How an antibody Fv grips a bacterial ubiquitin-like domain, one step at a time

The residue to look at first is an arginine on a helix of the target, because the antibody light chain meets it with two aspartates side by side. Around that charged spot the surface is mostly greasy, with a leucine and a phenylalanine on the helices and valines, a leucine and an isoleucine on the strands, but lysines and another arginine are scattered through it. A binder here has to satisfy both characters at once. The target is a ubiquitin-like domain-containing protein from bacteria, and the binder is an antibody Fv, with HC for the heavy chain and LC for the light chain. Structures and binding outcomes alike came out of a structure prediction model and its scoring of the interface; nothing was measured in a lab. Residues are counted straight along each chain as shown, not by an antibody scheme.

Target: MSDNVIKVRLKEPTGGTNRTVKISGGVPSSKLAPFLARQLKMNMTDEQGQPRSFKISVPDRRSGGRKHYILQPNESLGDAGVEEGDEIRLVMEHIPA

Starting design: VH: QVQLVESGGGLVKPGGSLRLSCAASGFTFSDFWMNWVRQAPGKGLEWVGRIRTKAKSYTTDHAAPVKGRFAISRDDSENTLYLQMNSLKTEDTAVYYCTTDPQGDGGQWRVEYFVWGQGTMVTVSS VL: DIQMTQSPSSLSASVGDRVTITCRAGQSIIDDLNWYQQKPGKAPKLLIYAVLIYGSGVPSRFSGSGSGTDFTLTISSLQREDFATYYCQQFYDGRSFGGGTKVEIK

This is the structural model for those sequences.
Amino acid sequence: MSDNVIKVRLKEPTGGTNRTVKISGGVPSSKLAPFLARQLKMNMTDEQGQPRSFKISVPDRRSGGRKHYILQPNESLGDAGVEEGDEIRLVMEHIPA
Amino acid sequence: QVQLVESGGGLVKPGGSLRLSCAASGFTFSDFWMNWVRQAPGKGLEWVGRIRTKAKSYTTDHAAPVKGRFAISRDDSENTLYLQMNSLKTEDTAVYYCTTDPQGDGGQWRVEYFVWGQGTMVTVSS
Amino acid sequence: DIQMTQSPSSLSASVGDRVTITCRAGQSIIDDLNWYQQKPGKAPKLLIYAVLIYGSGVPSRFSGSGSGTDFTLTISSLQREDFATYYCQQFYDGRSFGGGTKVEIK
């Protein structure tokens, strides 16, 4: 199940239009987030030249999907129970100095 | 309907010239970088070259075997891509495909717009 | 140009088999690798963009993996309609294709 392809709606950090994409559901978020960031051509450094960190947030099943939580690094979309048509979000974080 | 249709292939002698056309429909052609790719009979795929959009000043790149002999151009008002082939050699014999390019302004992640034409056959023979 | 070495050049397998095709880049291309399927007499069709993004209508039995220099296309349960030649293609710097893998069904 974690190796399945999942059709999701991807929201960019900049608030752009959601993209419907079919992506691997078995890839750990520590690999998937930088992959998505790179393929979206996100700026990988902040205004001070420091690296940016990207994470993925997914619907929280405990809230009935109304709230999101950030995946743990070893967690995949499949591990989180992401379903077809769910919105996932690429979230931009600063790396502390 | 997103579609690319190549034309202009045919038989030509070594040293000759030929111009291929690729008619685009069903998408905003001017937003996409475009490629030419060829396939010799019974052989694999070989990239020929790329042309960028107006936003990138229509710059082009070519594979080494065709550089200086082939020229890629486009007419955005006619939704048409061109390949001018000069000084043709027998090793240029192939089916020639036009394709959209993933790196263009309209192409990133929009996989439904990553399309290939049916190809047009070019035969270079004495 | 970045050299793309694809293996095997051909294989025979039965319906239901798991098939693995590999592609090796001569330098790191990070994840800038596409997979195409070409049936005889037809133009190539995109299966997978950038290792992990799937084309519409691509069956779930197709999956891509890898990064850097080593990439894999897997067909988890080969079907009769999967008889085709498969190509990898890098788009990191310039464009270049692997030599292709012809899949024949026993």
């Amino acid at each position: 199940m974690s190796d399945n392809v999942i059709k999701v709606r991807l929201k960019e950090p900049t608030g752009g239009t959601n993209r419907t994409v079919k992506i691997s559901g078995g890839v750990p978020s520590s690999k998937l987030a930088p992959f998505l960031a790179r393929q979206l051509k996100m700026n990988m450094t902040d205004e001070q030249g420091q690296p940016r960190s990207f994470k993925i947030s997914v619907p929280d099943r405990r809230s009935g999907g109304r709230k999101h939580y950030i995946l743990q690094p070893n967690e995949s979309l499949g591990d989180a129970g992401v379903e077809e048509g769910d919105e996932i979000r690429l979230v931009m974080e600063h790396i502390p100095a | 309907q997103v579609q690319l249709v190549e034309s202009g292939g045919g038989l030509v002698k070594p040293g000759g010239s030929l111009r291929l056309s690729c008619a685009a429909s069903g998408f905003t052609f001017s937003d996409f970088w475009m490629n030419w790719v060829r396939q010799a009979p019974g052989k694999g795929l070989e990239w020929v070259g790329r042309i960028r959009t107006k936003a990138k000043s229509y710059t082009t790149d070519h594979a080494a075997p065709v550089k200086g002999r082939f020229a890629i151009s486009r007419d955005d008002s006619e939704n048409t891509l061109y390949l001018q082939m000069n000084s043709l050699k027998t090793e240029d014999t192939a089916v020639y495909y036009c394709t959209t390019d993933p790196q263009g302004d309209g192409g990133q992640w929009r996989v439904e717009y990553f399309v290939w034409g049916q190809g047009t056959m070019v035969t270079v023979s004495s | 140009d970045i050299q793309m070495t694809q293996s095997p050049s051909s294989l025979s397998a039965s319906v239901g088999d798991r098939v693995t095709i590999t592609c090796r880049a001569g330098q790191s291309i990070i994840d800038d690798l596409n997979w195409y399927q070409q049936k005889p007499g037809k133009a190539p069709k995109l299966l997978i963009y950038a290792v992990l993004i799937y084309g519409s209508g691509v069956p779930s039995r197709f999956s891509g993996s890898g990064s850097g220099t080593d990439f894999t296309l897997t067909i988890s349960s080969l079907q009769r309609e999967d008889f085709a030649t498969y190509y990898c293609q890098q788009f990191y710097d310039g464009r270049s294709f692997g030599g292709g893998t012809k899949v024949e069904i026993k």

In the starting model, HC W109, in the third heavy-chain loop (CDR-H3), lay against target L10, V21, L36, Q39 and L40, and its side chain hydrogen-bonded to the backbone of Q39. LC D31 and D32, in CDR-L1, both formed salt bridges with target R38 and hydrogen bonds to Q39. In CDR-L2, LC L52 covered target V27 and F35, I53 touched F35, and Y54 sat on V5, K22 and I23 while pairing backbone to backbone with K22. Each step below changed several residues at once and was compared with the current lead.

Step 1 combined HC Q108W, LC Y49N and LC Y54H. With these mutations, the predicted hold of the binder on the target loosened by a wide margin, so the starting design remained the current lead. Q108 had only grazed target R19. W108 reached V21, Q39 and L40 and hydrogen-bonded to the Q39 backbone, but its neighbor W109 lost L10, V21 and L36. H54 also gave up I23, and N49 lost Y49's slight touch on Q39. The likely problem is that a second bulky tryptophan displaced the first rather than adding to it.

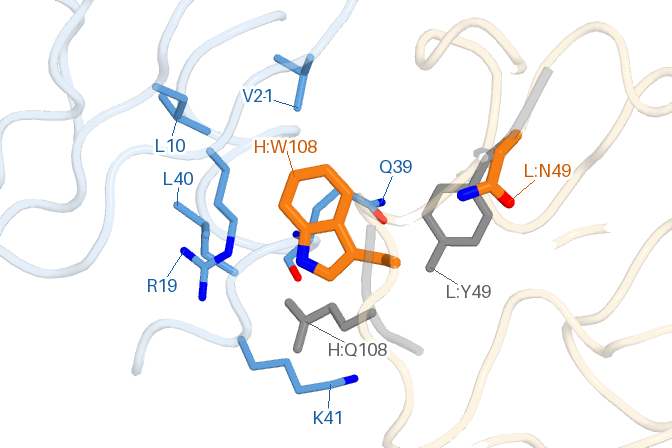
HC Q108W and LC Y49N near target residues L10, R19, V21, Q39, L40 and K41, with the old side chains in gray, the new ones in orange and the target in blue. Each close-up shows one of several predicted models, with close polar atoms joined by dashes; the text follows the consensus of the predictions, so the two can differ.

Step 2 combined HC Q108Y, LC D32W and LC Y49S. Scoring this set suggested far poorer binding to the target, and the current lead was kept. The model never settled on a reliable placement, so there are no new contacts to read. What was given up is clear enough: D32 had supplied a salt bridge to target R38 and a hydrogen bond to Q39. Tryptophan has no negative charge to offer that arginine, which probably contributed.

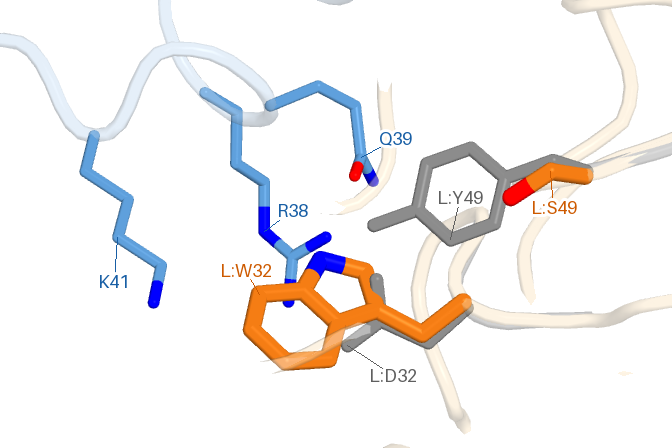
LC D32W and Y49S laid onto the earlier design's pose, beside target residues R38, Q39 and K41.

Step 3 combined HC Q108I and LC L52Y. The predicted binding call for the pair against the target was a gain, and both mutations were carried forward in a new current lead. I108 now rested on target Q39. Y52 kept L52's contacts with V27 and F35, added S24, and paired with S24 backbone to backbone. W109 shifted, losing its packing on L36 and Q39 but meeting E12, including through a hydrogen bond. The wider greasy contact may have helped, though the two mutations can't be separated here.

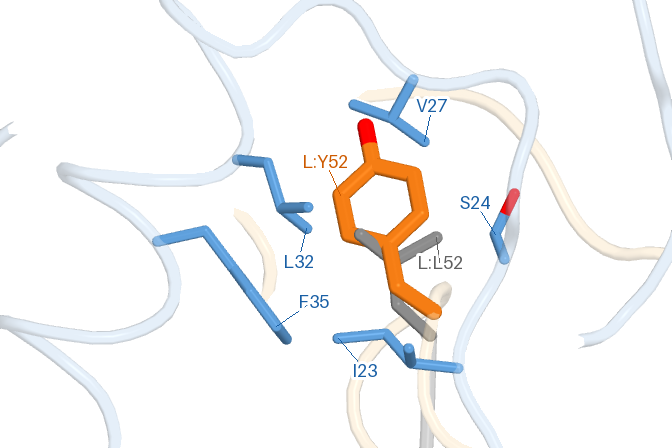
LC L52Y among target residues I23, S24, V27, L32 and F35.

Step 4 combined HC R110H, HC F114N and LC Y52L, the last of which put the original leucine back. With these mutations, the predicted hold on the target tightened again, and the set became the current lead. R110 had sat close to target R19, positive facing positive, while H110 made no steady contact. F114 touched nothing on the target before or after. L52 kept V27 and F35 but lost S24. W109 dropped L10 and E12 and regained Q39, and the backbone of G107 picked up a hydrogen bond to R19. Relief of the charge clash at R19 is a reasonable inference, but not an isolated one.

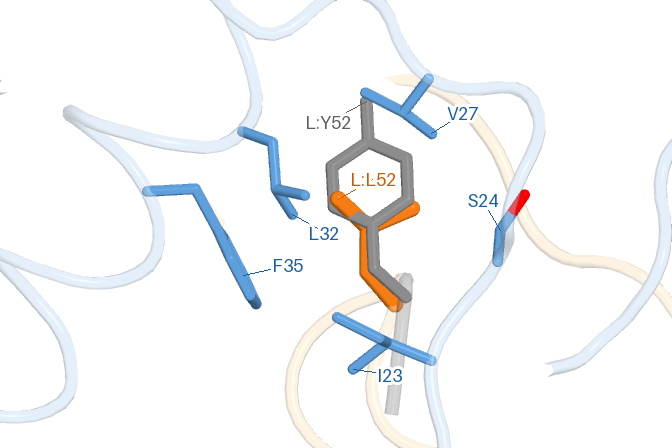
LC Y52L among target residues I23, S24, V27, L32 and F35.

Step 5 combined HC G106R, HC W109N and LC Y54Q. Scoring this set suggested far poorer binding to the target, so the current lead stood. W109 had been covering R19, V21, Q39 and L40; N109 only brushed R19. R106 brought a positive charge back near R19, and the G107 backbone bond to R19 disappeared. Q54 lost I23, although it kept V5 and K22 and gained an extra hydrogen bond to K22. The simplest inference is that small, polar asparagine can't replace the broad greasy face of tryptophan.

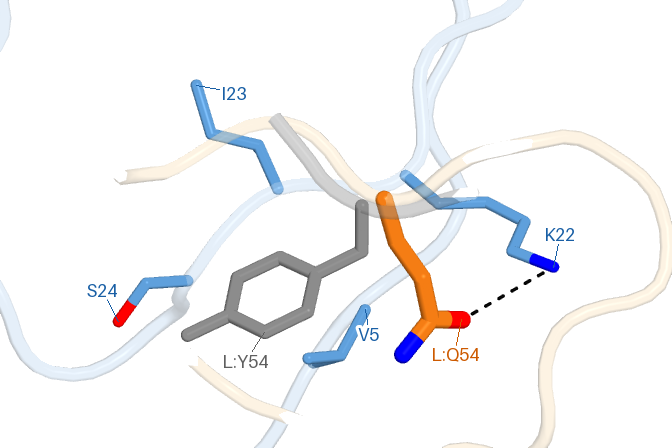
LC Y54Q beside target residues V5, K22, I23 and S24.

Step 6 combined HC G106R, LC L52A and LC Y92W. The predicted binding call against the target was a heavy loss, and nothing was carried forward. Again the model gave no trustworthy placement. Before the change, G106 just met target K41, Y92 (in CDR-L3) just met R38, and L52 filled in against V27 and F35. Alanine is much smaller than leucine, so it would probably cover those two poorly, but the other two mutations could share the blame.

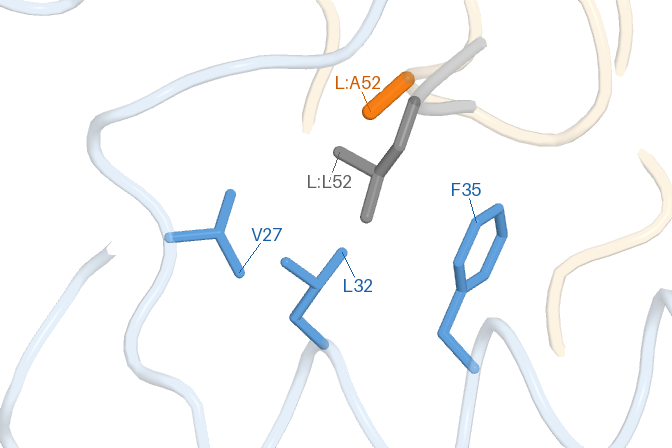
LC L52A laid onto the earlier design's pose, beside target residues V27, L32 and F35.

Step 7 combined LC D31G, LC Y49E and LC I53L. With these mutations, the predicted hold on the target loosened severely, and the current lead was unchanged. No dependable pose came out of the model. D31 had been doing three jobs: contact with target F35, a salt bridge to R38 and a hydrogen bond to Q39. I53 had been resting on V21 and F35. Glycine has no side chain for any of D31's work, which is the likeliest reason, with the other two changes still in play.

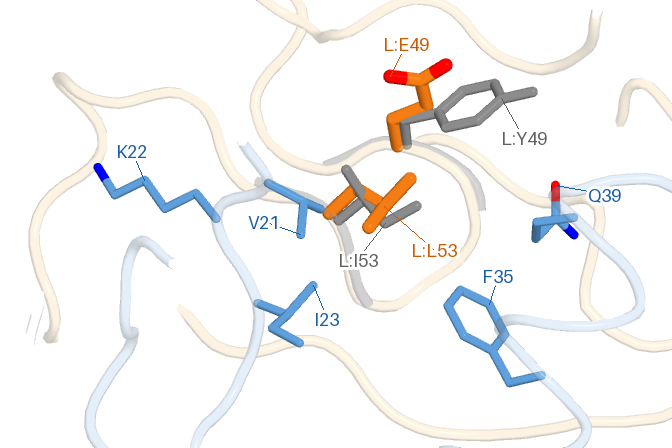
LC I53L and Y49E laid onto the earlier design's pose, near target residues V21, K22, I23, F35 and Q39.

Step 8 combined LC Y49R and LC F91W. Scoring the pair suggested far poorer binding to the target, so it was dropped. Both positions made only slight contact with target Q39, before and after. The losses appeared elsewhere: D32's hydrogen bond to Q39, A50's packing on Q39, and the V58 backbone bond to K22. New contacts with S24 from L52 and Y54 evidently didn't compensate. The contacts show a weaker grip but not which mutation caused it.

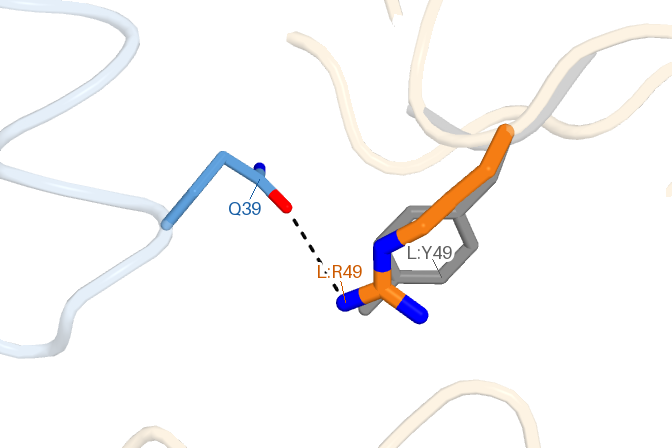
LC Y49R beside target residue Q39.

Step 9 combined HC G106D and LC G55R. The predicted binding call against the target was a loss, a plain one rather than a collapse, and the current lead stayed. D106 lightly met target L40 and K41, where G106 had met only K41. R55 stayed at the edge of K22, as G55 had. L52 gained a backbone pairing with S24. Placing an arginine near a lysine is unfavorable on charge grounds and may have mattered, but the contacts alone don't explain the drop.

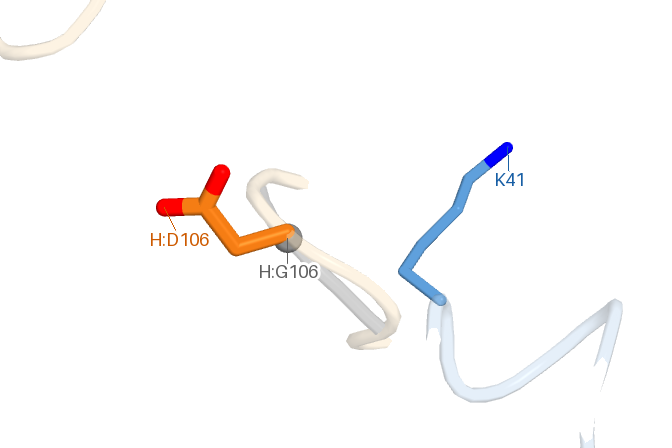
HC G106D beside target residue K41.

Step 10 combined HC Q103S, HC G106E and LC I53V. With these mutations, the predicted hold on the target loosened by a wide margin, and the current lead was kept. On paper the contacts looked richer: E106 lay against target K41, the G104 backbone bonded to K41, G107 paired with L40, and Y49 hydrogen-bonded to Q39. S103 still only skimmed K41, as Q103 had. V53 kept F35 but exchanged V21 for I23. These contacts don't account for the result, a useful reminder that more of them isn't always better.

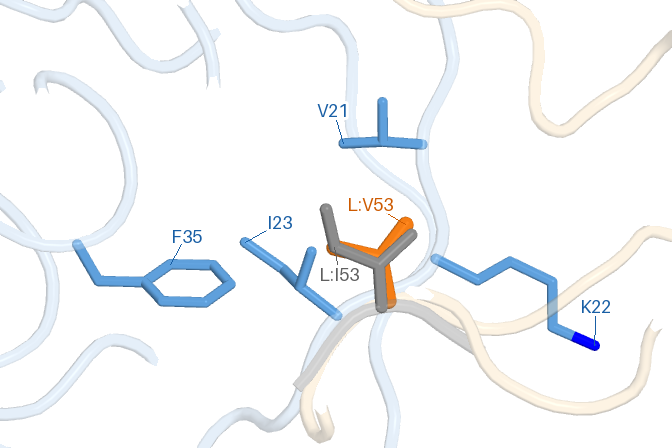
LC I53V among target residues V21, K22, I23 and F35.

Step 11 combined HC G107Q and LC Y49I. Scoring the pair suggested far poorer binding to the target, so neither was kept. G107 had given target R19 a backbone hydrogen bond; Q107 merely grazed that arginine. I49 lost the faint touch on Q39. W109 added L36, L52 paired with S24, and I53 reached I23, yet the prediction still fell. Losing the bond to R19 probably hurt, and any side chain at 107 is bulkier than glycine's.

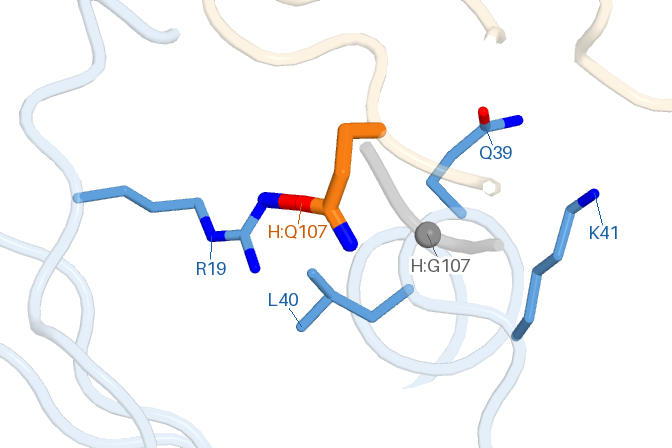
HC G107Q near target residues R19, Q39, L40 and K41.

Step 12 combined LC D32F and LC F91R. The predicted binding call against the target was a large loss, and the current lead stood. F32 lay against target Q39 but had no salt bridge for R38, and D32's hydrogen bond to Q39 went too. R91 made a new hydrogen bond to Q39. The pair removed a negative charge and added a positive one in a region that holds R38, which is probably the wrong direction.

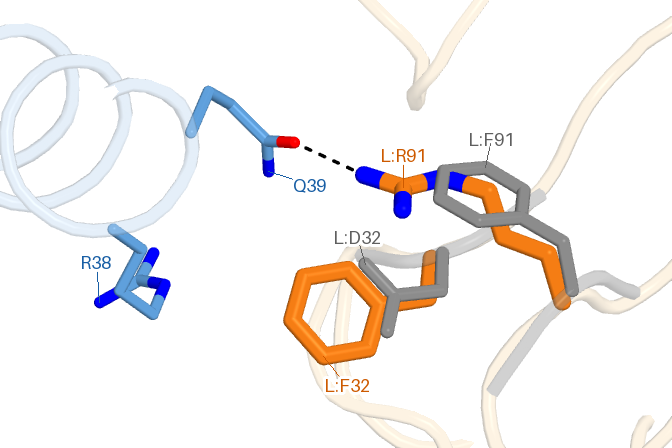
LC D32F and F91R near target residues R38 and Q39.

Step 13 combined LC D31T, LC Y49Q and LC L52F. With these mutations, the predicted hold on the target loosened greatly, and none was adopted. T31 still touched F35 but lost both the salt bridge to R38 and the hydrogen bond to Q39. Q49 made no steady contact, and A50 no longer packed against Q39. F52 held V27 and F35 and gained S24. Since position 52 gained contacts, the missing charge at 31 is the more likely culprit, though this remains an inference.

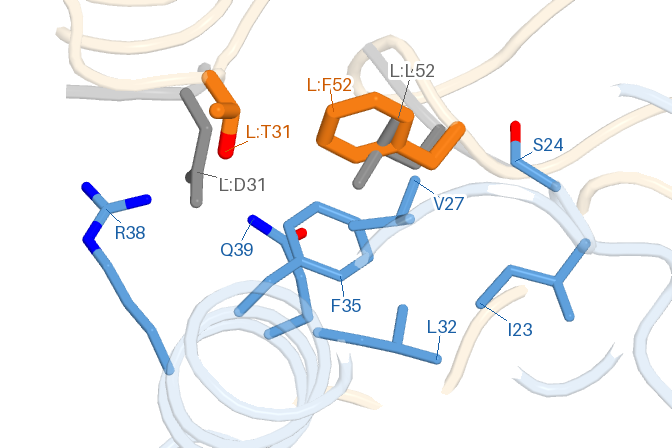
LC L52F and D31T near target residues I23, S24, V27, L32, F35, R38 and Q39.

Step 14 combined LC Y49H and LC L52H. Scoring the pair suggested poorer binding to the target, by a plain margin, so the current lead was retained. H49 touched Q39 as lightly as Y49 had. H52 kept V27 and F35 and added the backbone pairing with S24. Histidine is more polar than leucine and may suit that greasy patch less well, but the contact list itself shows no obvious fault.

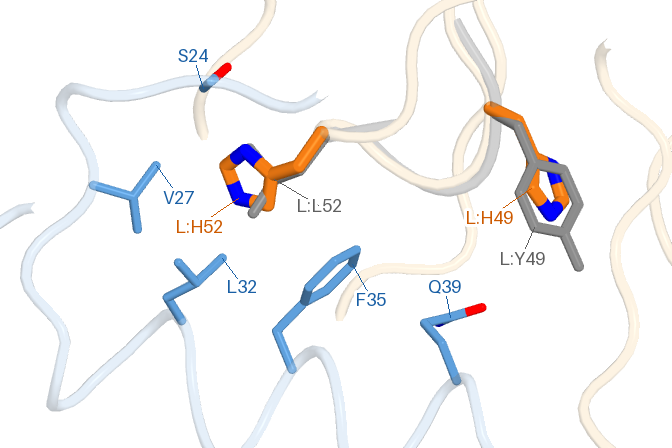
LC L52H and Y49H near target residues S24, V27, L32, F35 and Q39.

Step 15 combined LC D32E, LC L52T and LC I53L. The predicted binding call against the target was a heavy loss, and the current lead was not replaced. The model found no reliable pose. E32 keeps the negative charge but is longer than aspartate, while T52 is smaller and more polar than the leucine that had covered V27 and F35. That poorer greasy cover is a plausible reason, but the three changes can't be untangled.

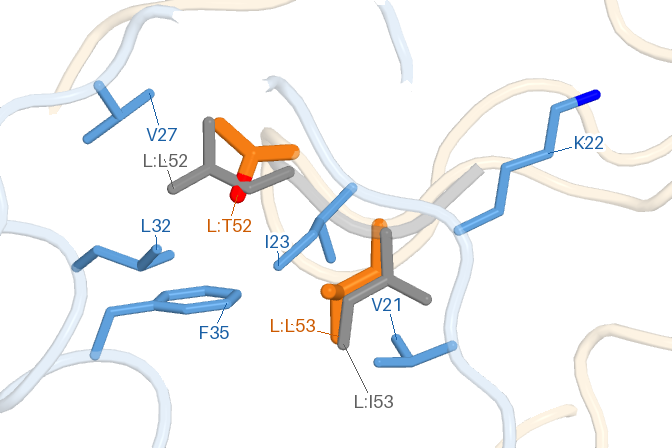
LC L52T and I53L laid onto the earlier design's pose, near target residues V21, K22, I23, V27, L32 and F35.

The best design overall was therefore the one from step 4. It differs from the start by HC Q108I, R110H and F114N, with LC L52 back to its original identity, and its binding is predicted to be far better than the starting design's.

Final design: VH: QVQLVESGGGLVKPGGSLRLSCAASGFTFSDFWMNWVRQAPGKGLEWVGRIRTKAKSYTTDHAAPVKGRFAISRDDSENTLYLQMNSLKTEDTAVYYCTTDPQGDGGIWHVEYNVWGQGTMVTVSS VL: DIQMTQSPSSLSASVGDRVTITCRAGQSIIDDLNWYQQKPGKAPKLLIYAVLIYGSGVPSRFSGSGSGTDFTLTISSLQREDFATYYCQQFYDGRSFGGGTKVEIK

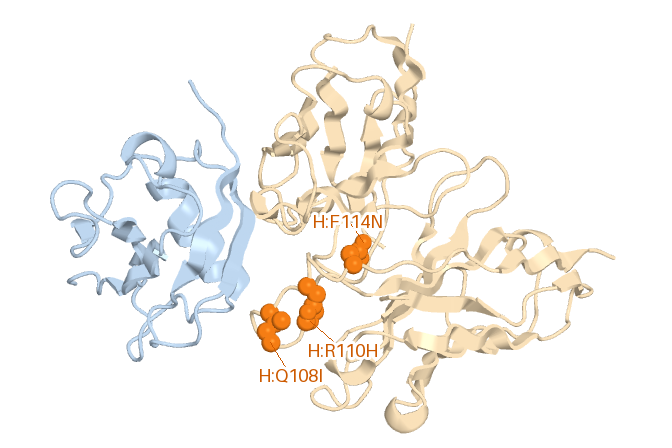
The whole final complex, with the target in pale blue, the binder in pale orange, and the side chains that differ from the start as orange spheres.

So what does this target want from a binder? Every step mixed mutations, so treat these as leanings in the predictions, not proven rules. Around target R38 and Q39, they favor keeping aspartate at both LC 31 and 32: every set that altered either one scored far worse, including the set with D32E. Against R19, V21, Q39 and L40, they favor one broad aromatic, HC W109, with the small G107 beside it. At HC 108, isoleucine arrived with a gain, while the sets with tryptophan or tyrosine fell far behind.

On the light-chain side, the predictions favor a greasy side chain at 52 over target V27 and F35. Leucine is in the best design and tyrosine came with a gain, but the sets with alanine, phenylalanine, histidine or threonine all lost. Isoleucine at 53 and tyrosine at 54 also look worth keeping, since every set that changed them scored far worse. LC Y49 makes little contact, yet none of the seven replacements tried there came with a gain, so leave it alone unless it can be tested by itself.

As for what to avoid, be wary of positive charge facing R19: the step that removed HC R110 scored better, and both sets with G106R scored far worse. Adding acid at 106 near K41 didn't pay off either, at least in the company it kept. And don't chase contacts for their own sake, because a new pairing with S24 turned up in several losing sets.